The target is an LPS-assembly lipoprotein from Rhodobacterales.

Target sequence: MSSFNRRTLMLSLAALSACGFTPAYGPDGPAKGLRGQIQVDAPTDRNGFDFVRRLEERLGRADAAQYKLSYTLNLSEDDLAITPAQEITRYNVLGTAQFTLQNVGTGEIVTSGTVSNFTSYSATGTTVSTQTAKRAAYARLMIILADQITTRLIGTSGAWMK

Starting minibinder: DSHLYYFIKYLIERLKEIREEQKKNGDYGVNFIEEHDIEFAEYNLELVGKGSKKAAEVALKHIAEILQ

Modelled complex:
Amino acid sequence: MSSFNRRTLMLSLAALSACGFTPAYGPDGPAKGLRGQIQVDAPTDRNGFDFVRRLEERLGRADAAQYKLSYTLNLSEDDLAITPAQEITRYNVLGTAQFTLQNVGTGEIVTSGTVSNFTSYSATGTTVSTQTAKRAAYARLMIILADQITTRLIGTSGAWMK
Amino acid sequence: DSHLYYFIKYLIERLKEIREEQKKNGDYGVNFIEEHDIEFAEYNLELVGKGSKKAAEVALKHIAEILQ
């Protein structure tokens, strides 16, 4: 192995390090301007906790934030599949989250909106397996709604974050 | 209030003990205390420590529903 090949290998390792990654919360990361700037209203129930936990994972927790995120969750179920004996075998879980983002110092609502989505679960198993599937469907829906809000807040931040 | 904080902390430790007993006995039915249940209670306990009376109400309601 010549010294030229060793030099090329060392340059390749340096190039890999230089191109390797930008942490999401570093100076140039996609969340740099928003992280820790938004206080999310505390949840009051299980679904709210899953929703808020996901928002805080994406947006960071804040103690003295410049913005306050308020929300309203509206959840319902629809039967999705029925057997010929009129037994429901699947349910749709529907969710809507209305949100407002308020500047804490001025009281101004700087952006607001509504996101909607759904998940489903099977009701053909045991009582325990159906309850587990139901809880999982609600938890997945909370994550989806939180991610939709996060994406919208990040994507519109150039318009409202001054 | 420090009394309320330590009372809720005590209740959370009871939930953890019940969960460990359920796991030891293989009791994973509809009354199984999930890690998620404990995490939500602890989230509110932190806020109680910061002076939130609302978080205390939420934590106590949540714990009561689990123990029912």
């Amino acid at each position: 192995m010549s010294s030229f090949n060793r030099r090329t290998l060392m340059l390749s390792l340096a190039a890999l390090s230089a191109c390797g990654f930008t942490p999401a919360y570093g100076p140039d990361g996609p969340a740099k301007g928003l992280r820790g700037q938004i206080q999310v209203d505390a949840p009051t129930d299980r679904n709210g906790f899953d929703f808020v936990r996901r928002l805080e994972e994406r947006l960071g927790r804040a103690d003295a934030a410049q913005y306050k995120l308020s929300y309203t969750l509206n959840l319902s179920e629809d039967d999705l599949a029925i057997t010929p004996a009129q037994e429901i075998t699947r349910y749709n879980v529907l969710g809507t989250a209305q949100f407002t983002l308020q500047n804490v110092g001025t009281g101004e609502i700087v952006t607001s909106g509504t996101v909607s989505n759904f998940t489903s679960y099977s009701a053909t198993g045991t009582t325990v397996s159906t309850q587990t599937a139901k809880r999982a469907a609600y938890a997945r829906l909370m994550i989806i709604l939180a991610d939709q809000i996060t994406t919208r807040l990040i994507g519109t931040s150039g318009a409202w974050m001054k | 209030d420090s009394h309320l904080y330590y009372f809720i902390k005590y209740l959370i430790e009871r939930l953890k003990e019940i969960r460990e007993e359920q796991k030891k006995n293989g009791d994973y039915g509809v009354n199984f205390i999930e890690e998620h249940d404990i995490e939500f209670a602890e989230y509110n306990l932190e806020l109680v420590g910061k002076g939130s009376k609302k978080a205390a109400e939420v934590a106590l309601k949540h714990i009561a529903e689990i123990l029912q």

All structures and outcomes here are computed rather than measured, so real binding may differ.

## Design 1

Changing histidine 36 to aspartate, glutamate 39 to tryptophan and phenylalanine 40 to tryptophan in the binder is expected to lower affinity sharply. All three original side chains sit on helix 2 against target Phe49, and Glu39 also pairs with target Arg53. The variant cannot be placed reliably, and no single change can be blamed. The starting design remains the current lead.

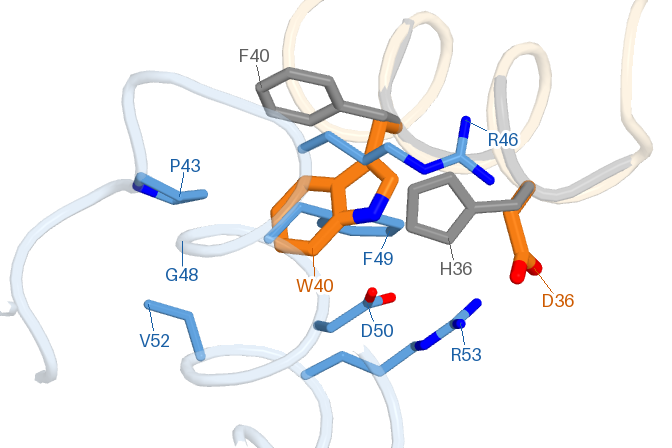
Phenylalanine 40 to tryptophan and histidine 36 to aspartate on the earlier pose, with old side chains gray, new ones orange and target residues, including Arg46, Phe49 and Asp50, blue. Dashes in these pictures mark polar contacts in a single prediction; the description keeps to bonds found in a majority of the models.

## Design 2

The modeled change is valine 30 to leucine, and it appears to enhance binding. In this binder loop, valine only grazes target Val128, while leucine rests against Thr127, Val128 and Gln131. Its extra reach probably buries more nonpolar surface. This becomes the current lead.

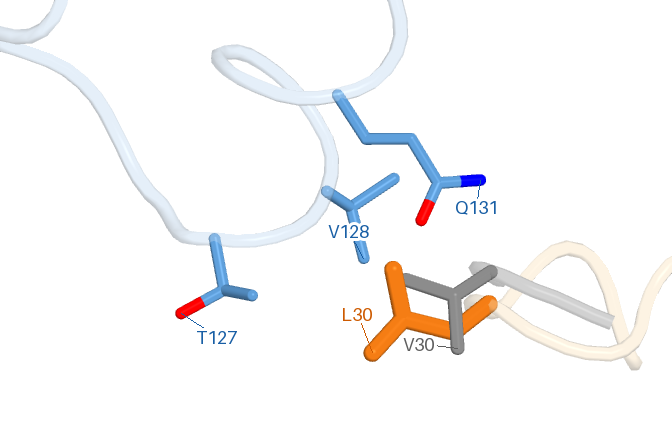
Valine 30 to leucine beside target Thr127, Val128 and Gln131.

## Design 3

Histidine 36 to glutamate hardly moves predicted binding. Histidine touches target Arg46, Phe49 and Asp50, hydrogen bonding to the last. Glutamate keeps only Arg46 but adds a salt bridge to it, while binder Tyr43 loses its packing against target Glu56. The gain may offset the losses, and the change is not kept.

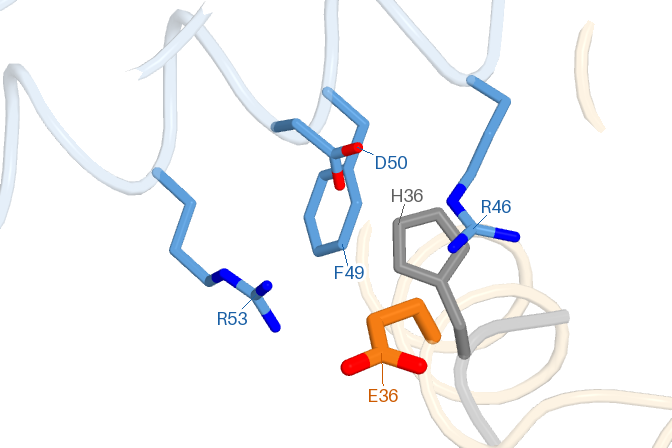
Histidine 36 to glutamate near target Arg46, Phe49 and Asp50.

## Design 4

The expectation is that glutamate 39 to aspartate leaves binding about unchanged. The shorter acid still lies against target Phe49 and pairs with Arg53, so either length seems to serve. The current lead stands.

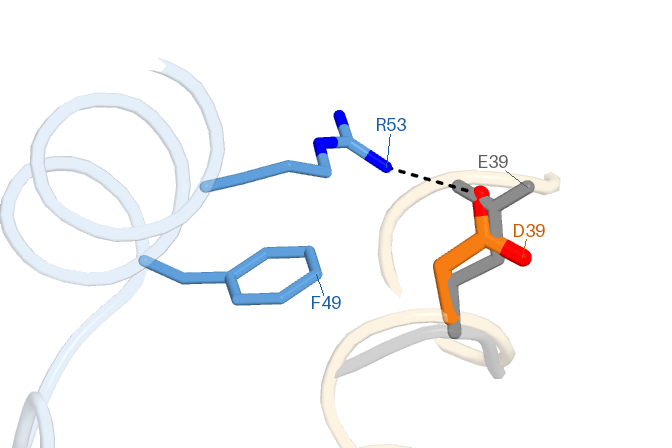
Glutamate 39 to aspartate with target Phe49 and Arg53.

## Design 5

Serine 2 to proline, histidine 36 to glutamate and alanine 41 to leucine are together expected to lower affinity. Binder Glu36 touches only target Arg46, without a salt bridge, and binder Tyr43 trades packing against target Glu56 for Ala42. Positions 2 and 41 have no lasting target contact before or after. Since Glu36 alone is neutral, they may act through the binder's fold. The set is dropped.

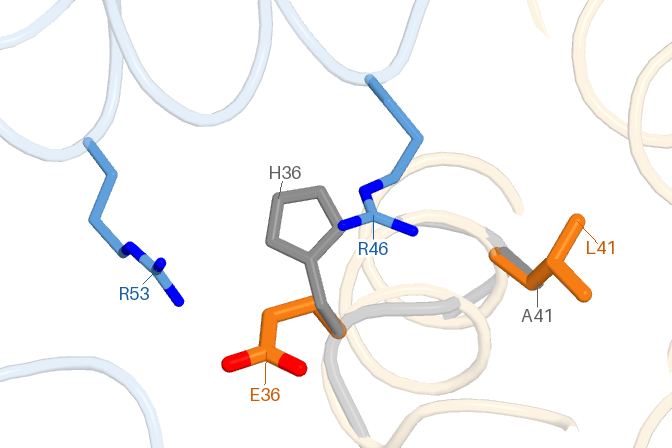
Histidine 36 to glutamate and alanine 41 to leucine, with the old binder overlaid on the new pose, near target Arg46 and Arg53.

## Design 6

Here histidine 3 to leucine is modeled, and binding appears unaffected. Neither side chain at this helix 1 position engages the target consistently, which likely explains the result. His3 stays.

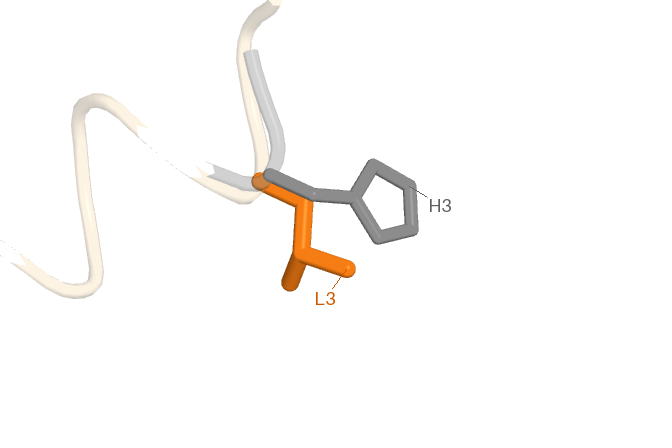
Histidine 3 to leucine, with no target residue near enough to draw.

## Design 7

Phenylalanine 40 to glutamate severely impairs predicted binding. In the current lead, the ring lies against target Pro43, Thr44, Asp45 and Phe49, whereas the variant has no dependable placement. Glutamate probably sacrifices that packing and brings a like charge toward Asp45. Phe40 stays.

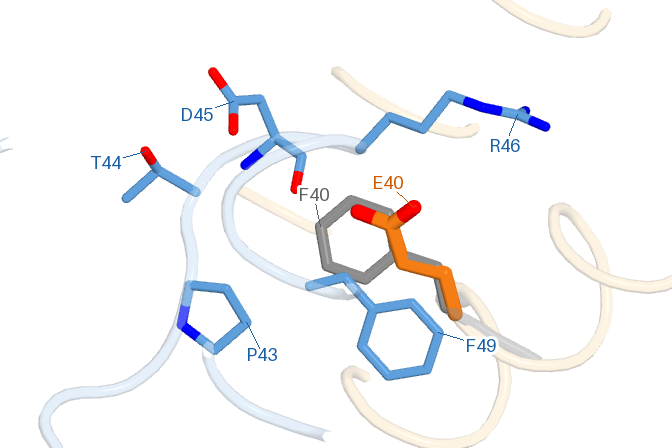
Phenylalanine 40 to glutamate on the earlier pose, near target Pro43, Asp45 and Phe49.

## Design 8

The prediction is that glutamate 34 to glutamine, phenylalanine 40 to arginine and lysine 54 to tyrosine greatly weaken binding. The binder gives up the Phe40 ring and a loop acid that pairs with target Arg46 and Arg135. Its Lys54, on helix 3, only skims target Thr44. With the new pose uncertain, the first two changes are suspects but cannot be separated. None is kept.

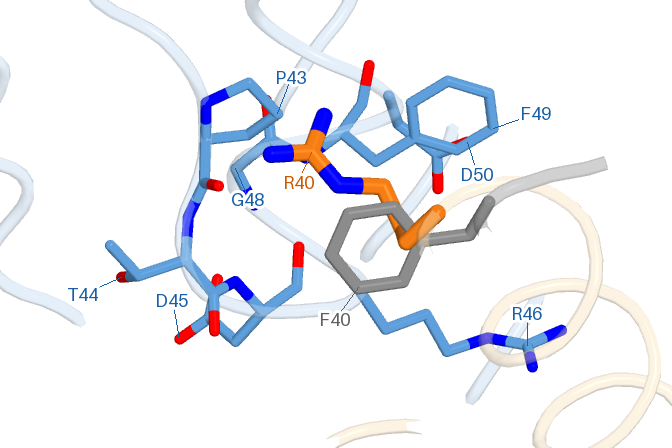
Phenylalanine 40 to arginine on the earlier pose, near target Asp45, Arg46 and Phe49.

## Design 9

Glutamate 35 to lysine, histidine 36 to glutamate and glutamate 39 to aspartate in the binder are expected to raise affinity. Position 35 has no stable target contact in either form. Glu36 retains only target Arg46, Asp39 preserves the contacts with target Phe49 and Arg53, and binder Tyr43 again loses packing against target Glu56.

These contacts do not explain the gain. The changes at 36 and 39 are each neutral alone, so Lys35 or the combination may be responsible. All three pass into the current lead.

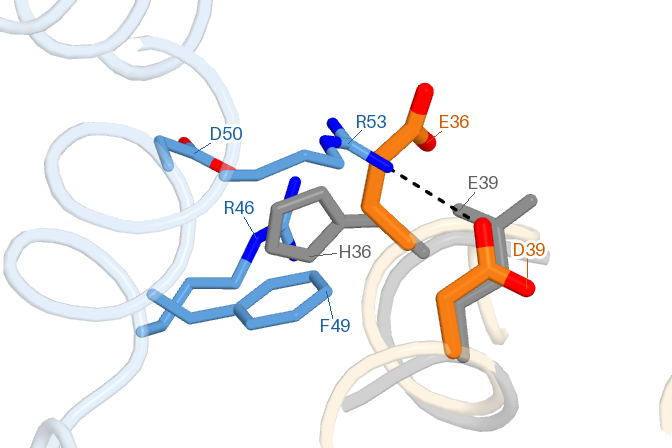
Histidine 36 to glutamate and glutamate 39 to aspartate near target Arg46, Phe49 and Arg53.

## Design 10

When aspartate 37 to glutamine is modeled, binding appears badly impaired. Asp37, on binder helix 2, forms a salt bridge with target Arg46, and the glutamine variant finds no convincing pose. A neutral amide can hydrogen bond but cannot balance arginine's charge, which suggests the acid matters. Asp37 stays.

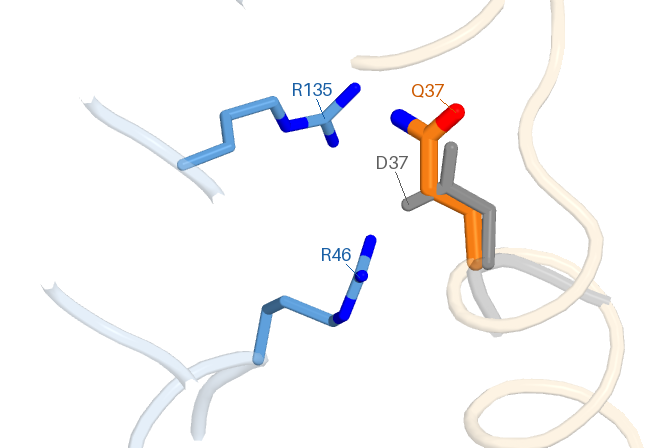
Aspartate 37 to glutamine on the earlier pose, with target Arg46 and Arg135.

## Design 11

Combining glutamate 34 to tryptophan, asparagine 44 to tryptophan and leucine 47 to threonine strongly impairs predicted binding. Binder Asn44 and Leu47 only brush target Pro43 and Ala42, respectively, whereas Glu34 bridges to target Arg46 and Arg135. Losing that acid is a plausible cause, though the new contacts are unresolved. The current lead stands.

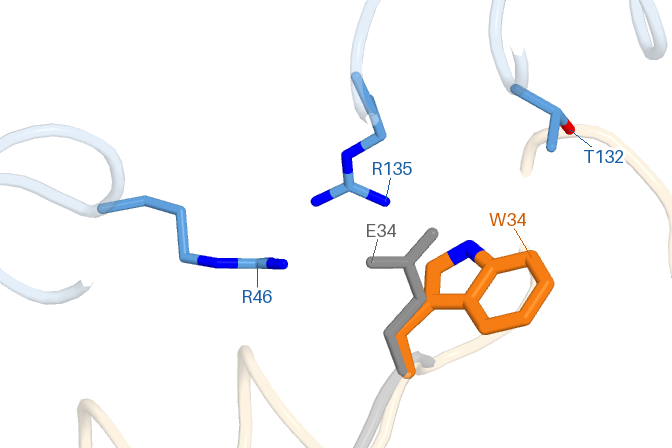
Glutamate 34 to tryptophan on the earlier pose, with target Arg46, Thr132 and Arg135.

## Design 12

The forecast is that leucine 30 to histidine weakens binding. Packing against target Thr127, Val128 and Gln131 gives way to a backbone hydrogen bond with Arg135. Taken with the valine result, this suggests the patch prefers a side chain both nonpolar and long enough to reach it. Leu30 stays.

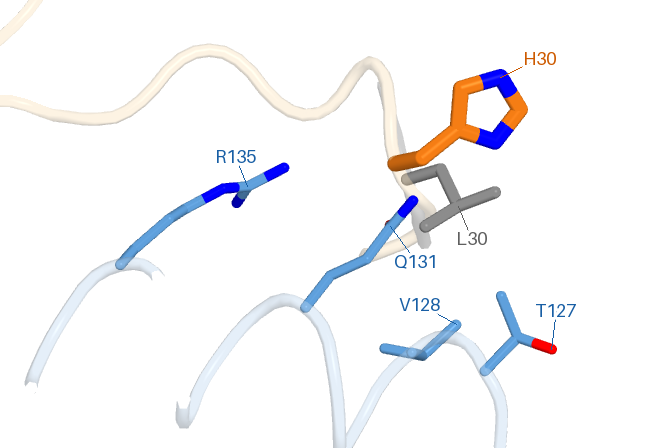
Leucine 30 to histidine near target Thr127, Val128, Gln131 and Arg135.

## Design 13

Glutamate 34 to isoleucine in the binder is expected to lower affinity steeply. Isoleucine still touches target Arg135, but the salt bridges to it and Arg46 vanish. Binder His62 now meets Arg46 while binder Glu36 leaves it, and Tyr43 loses its hydrogen bond to target Glu56. Packing apparently cannot replace the charge, and Glu34 stays.

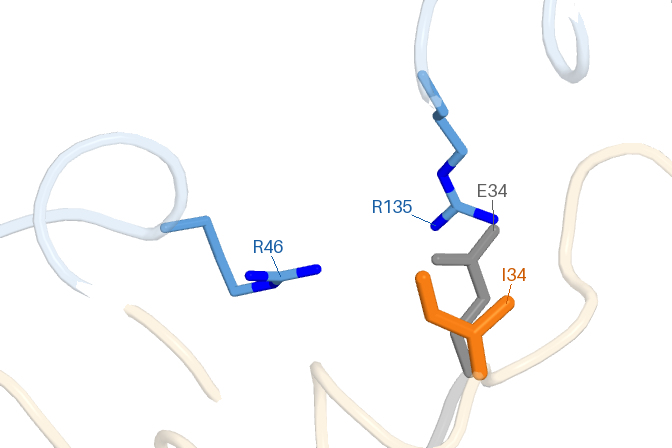
Glutamate 34 to isoleucine with target Arg46 and Arg135.

## Design 14

What is modeled here is asparagine 44 to methionine, and it appears to enhance binding greatly. From helix 2, asparagine scarcely reaches target Pro43, while methionine settles against it. A flexible, nonpolar chain likely suits the proline ring better than a short amide. Binder Tyr43 also regains packing against target Glu56, while Phe40 loses target Thr44. This becomes the current lead.

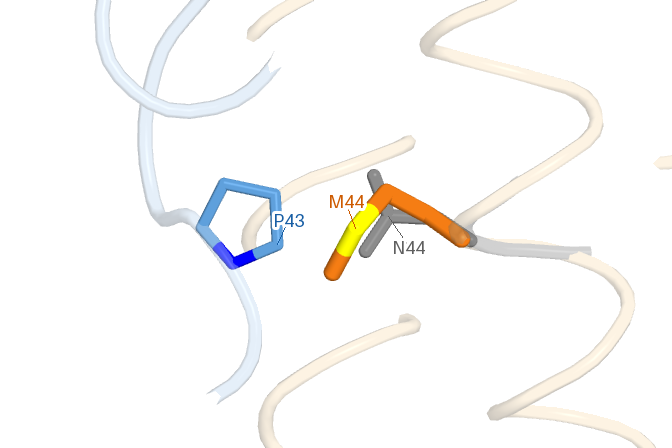
Asparagine 44 to methionine beside target Pro43.

## Design 15

The combination of aspartate 39 to leucine, phenylalanine 40 to tryptophan and leucine 47 to aspartate sharply reduces predicted binding. It removes the acid paired with target Arg53, enlarges the ring beside target Asp45, Arg46 and Phe49, and puts a charge near target Ala42. Any of these could contribute, and no trustworthy pose emerges. None is kept.

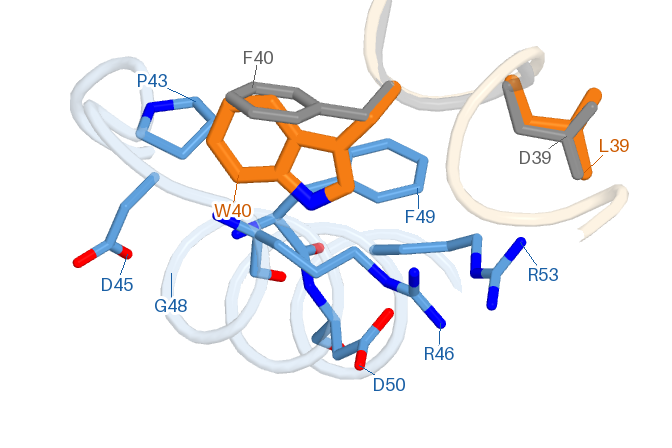
Phenylalanine 40 to tryptophan and aspartate 39 to leucine on the earlier pose, near target Arg46, Phe49 and Arg53.

## Design 16

The expectation is that phenylalanine 40 to aspartate weakens binding drastically. The ring's packing against target Asp45, Arg46 and Phe49 is gone, and the binder's placement becomes uncertain. Like glutamate, aspartate probably covers this surface poorly and repels Asp45. Phe40 stays.

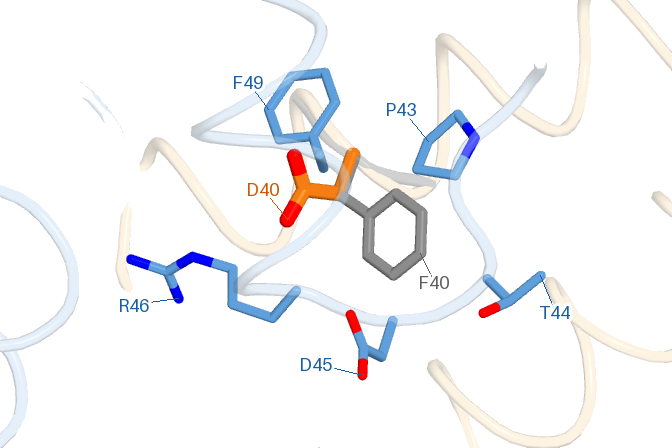
Phenylalanine 40 to aspartate on the earlier pose, near target Asp45, Arg46 and Phe49.

## Final design

Design 14 is the best overall, with predicted binding far better than at the start. It carries Leu30, Lys35, Glu36, Asp39 and Met44.

Final sequence: DSHLYYFIKYLIERLKEIREEQKKNGDYGLNFIEKEDIDFAEYMLELVGKGSKKAAEVALKHIAEILQ

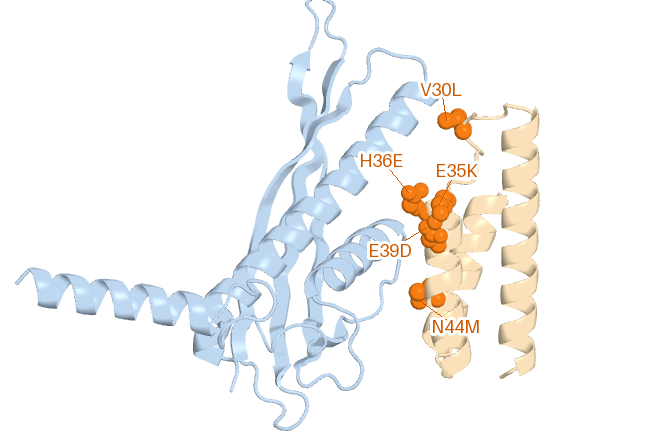
The final complex, with the target pale blue, the binder pale orange and side chains that differ from the start as orange spheres.

## What the target wants

The predictions favor acids facing the target's arginines. Binder Glu34 pairs with Arg46 and Arg135, and binder Asp37 with Arg46, and a neutral replacement at either is very costly. Position 39 reaches target Arg53 with either acid, and position 36 accepts histidine or glutamate. Binder Glu46 pairs with target Arg61, though its contribution is untested.

They also favor nonpolar packing: binder Phe40 against target Phe49 and its neighbors, Met44 against target Pro43, and Leu30 against the target helix around Val128. Binder Tyr43, never varied, spans target Pro43, Phe49 and Glu56.

The predictions argue against removing the charge at binder 34 or 37, placing an acid at 40 or putting histidine at 30. Tryptophan and arginine at 40 also appear in poor designs, but only alongside other changes, so their own cost is uncertain.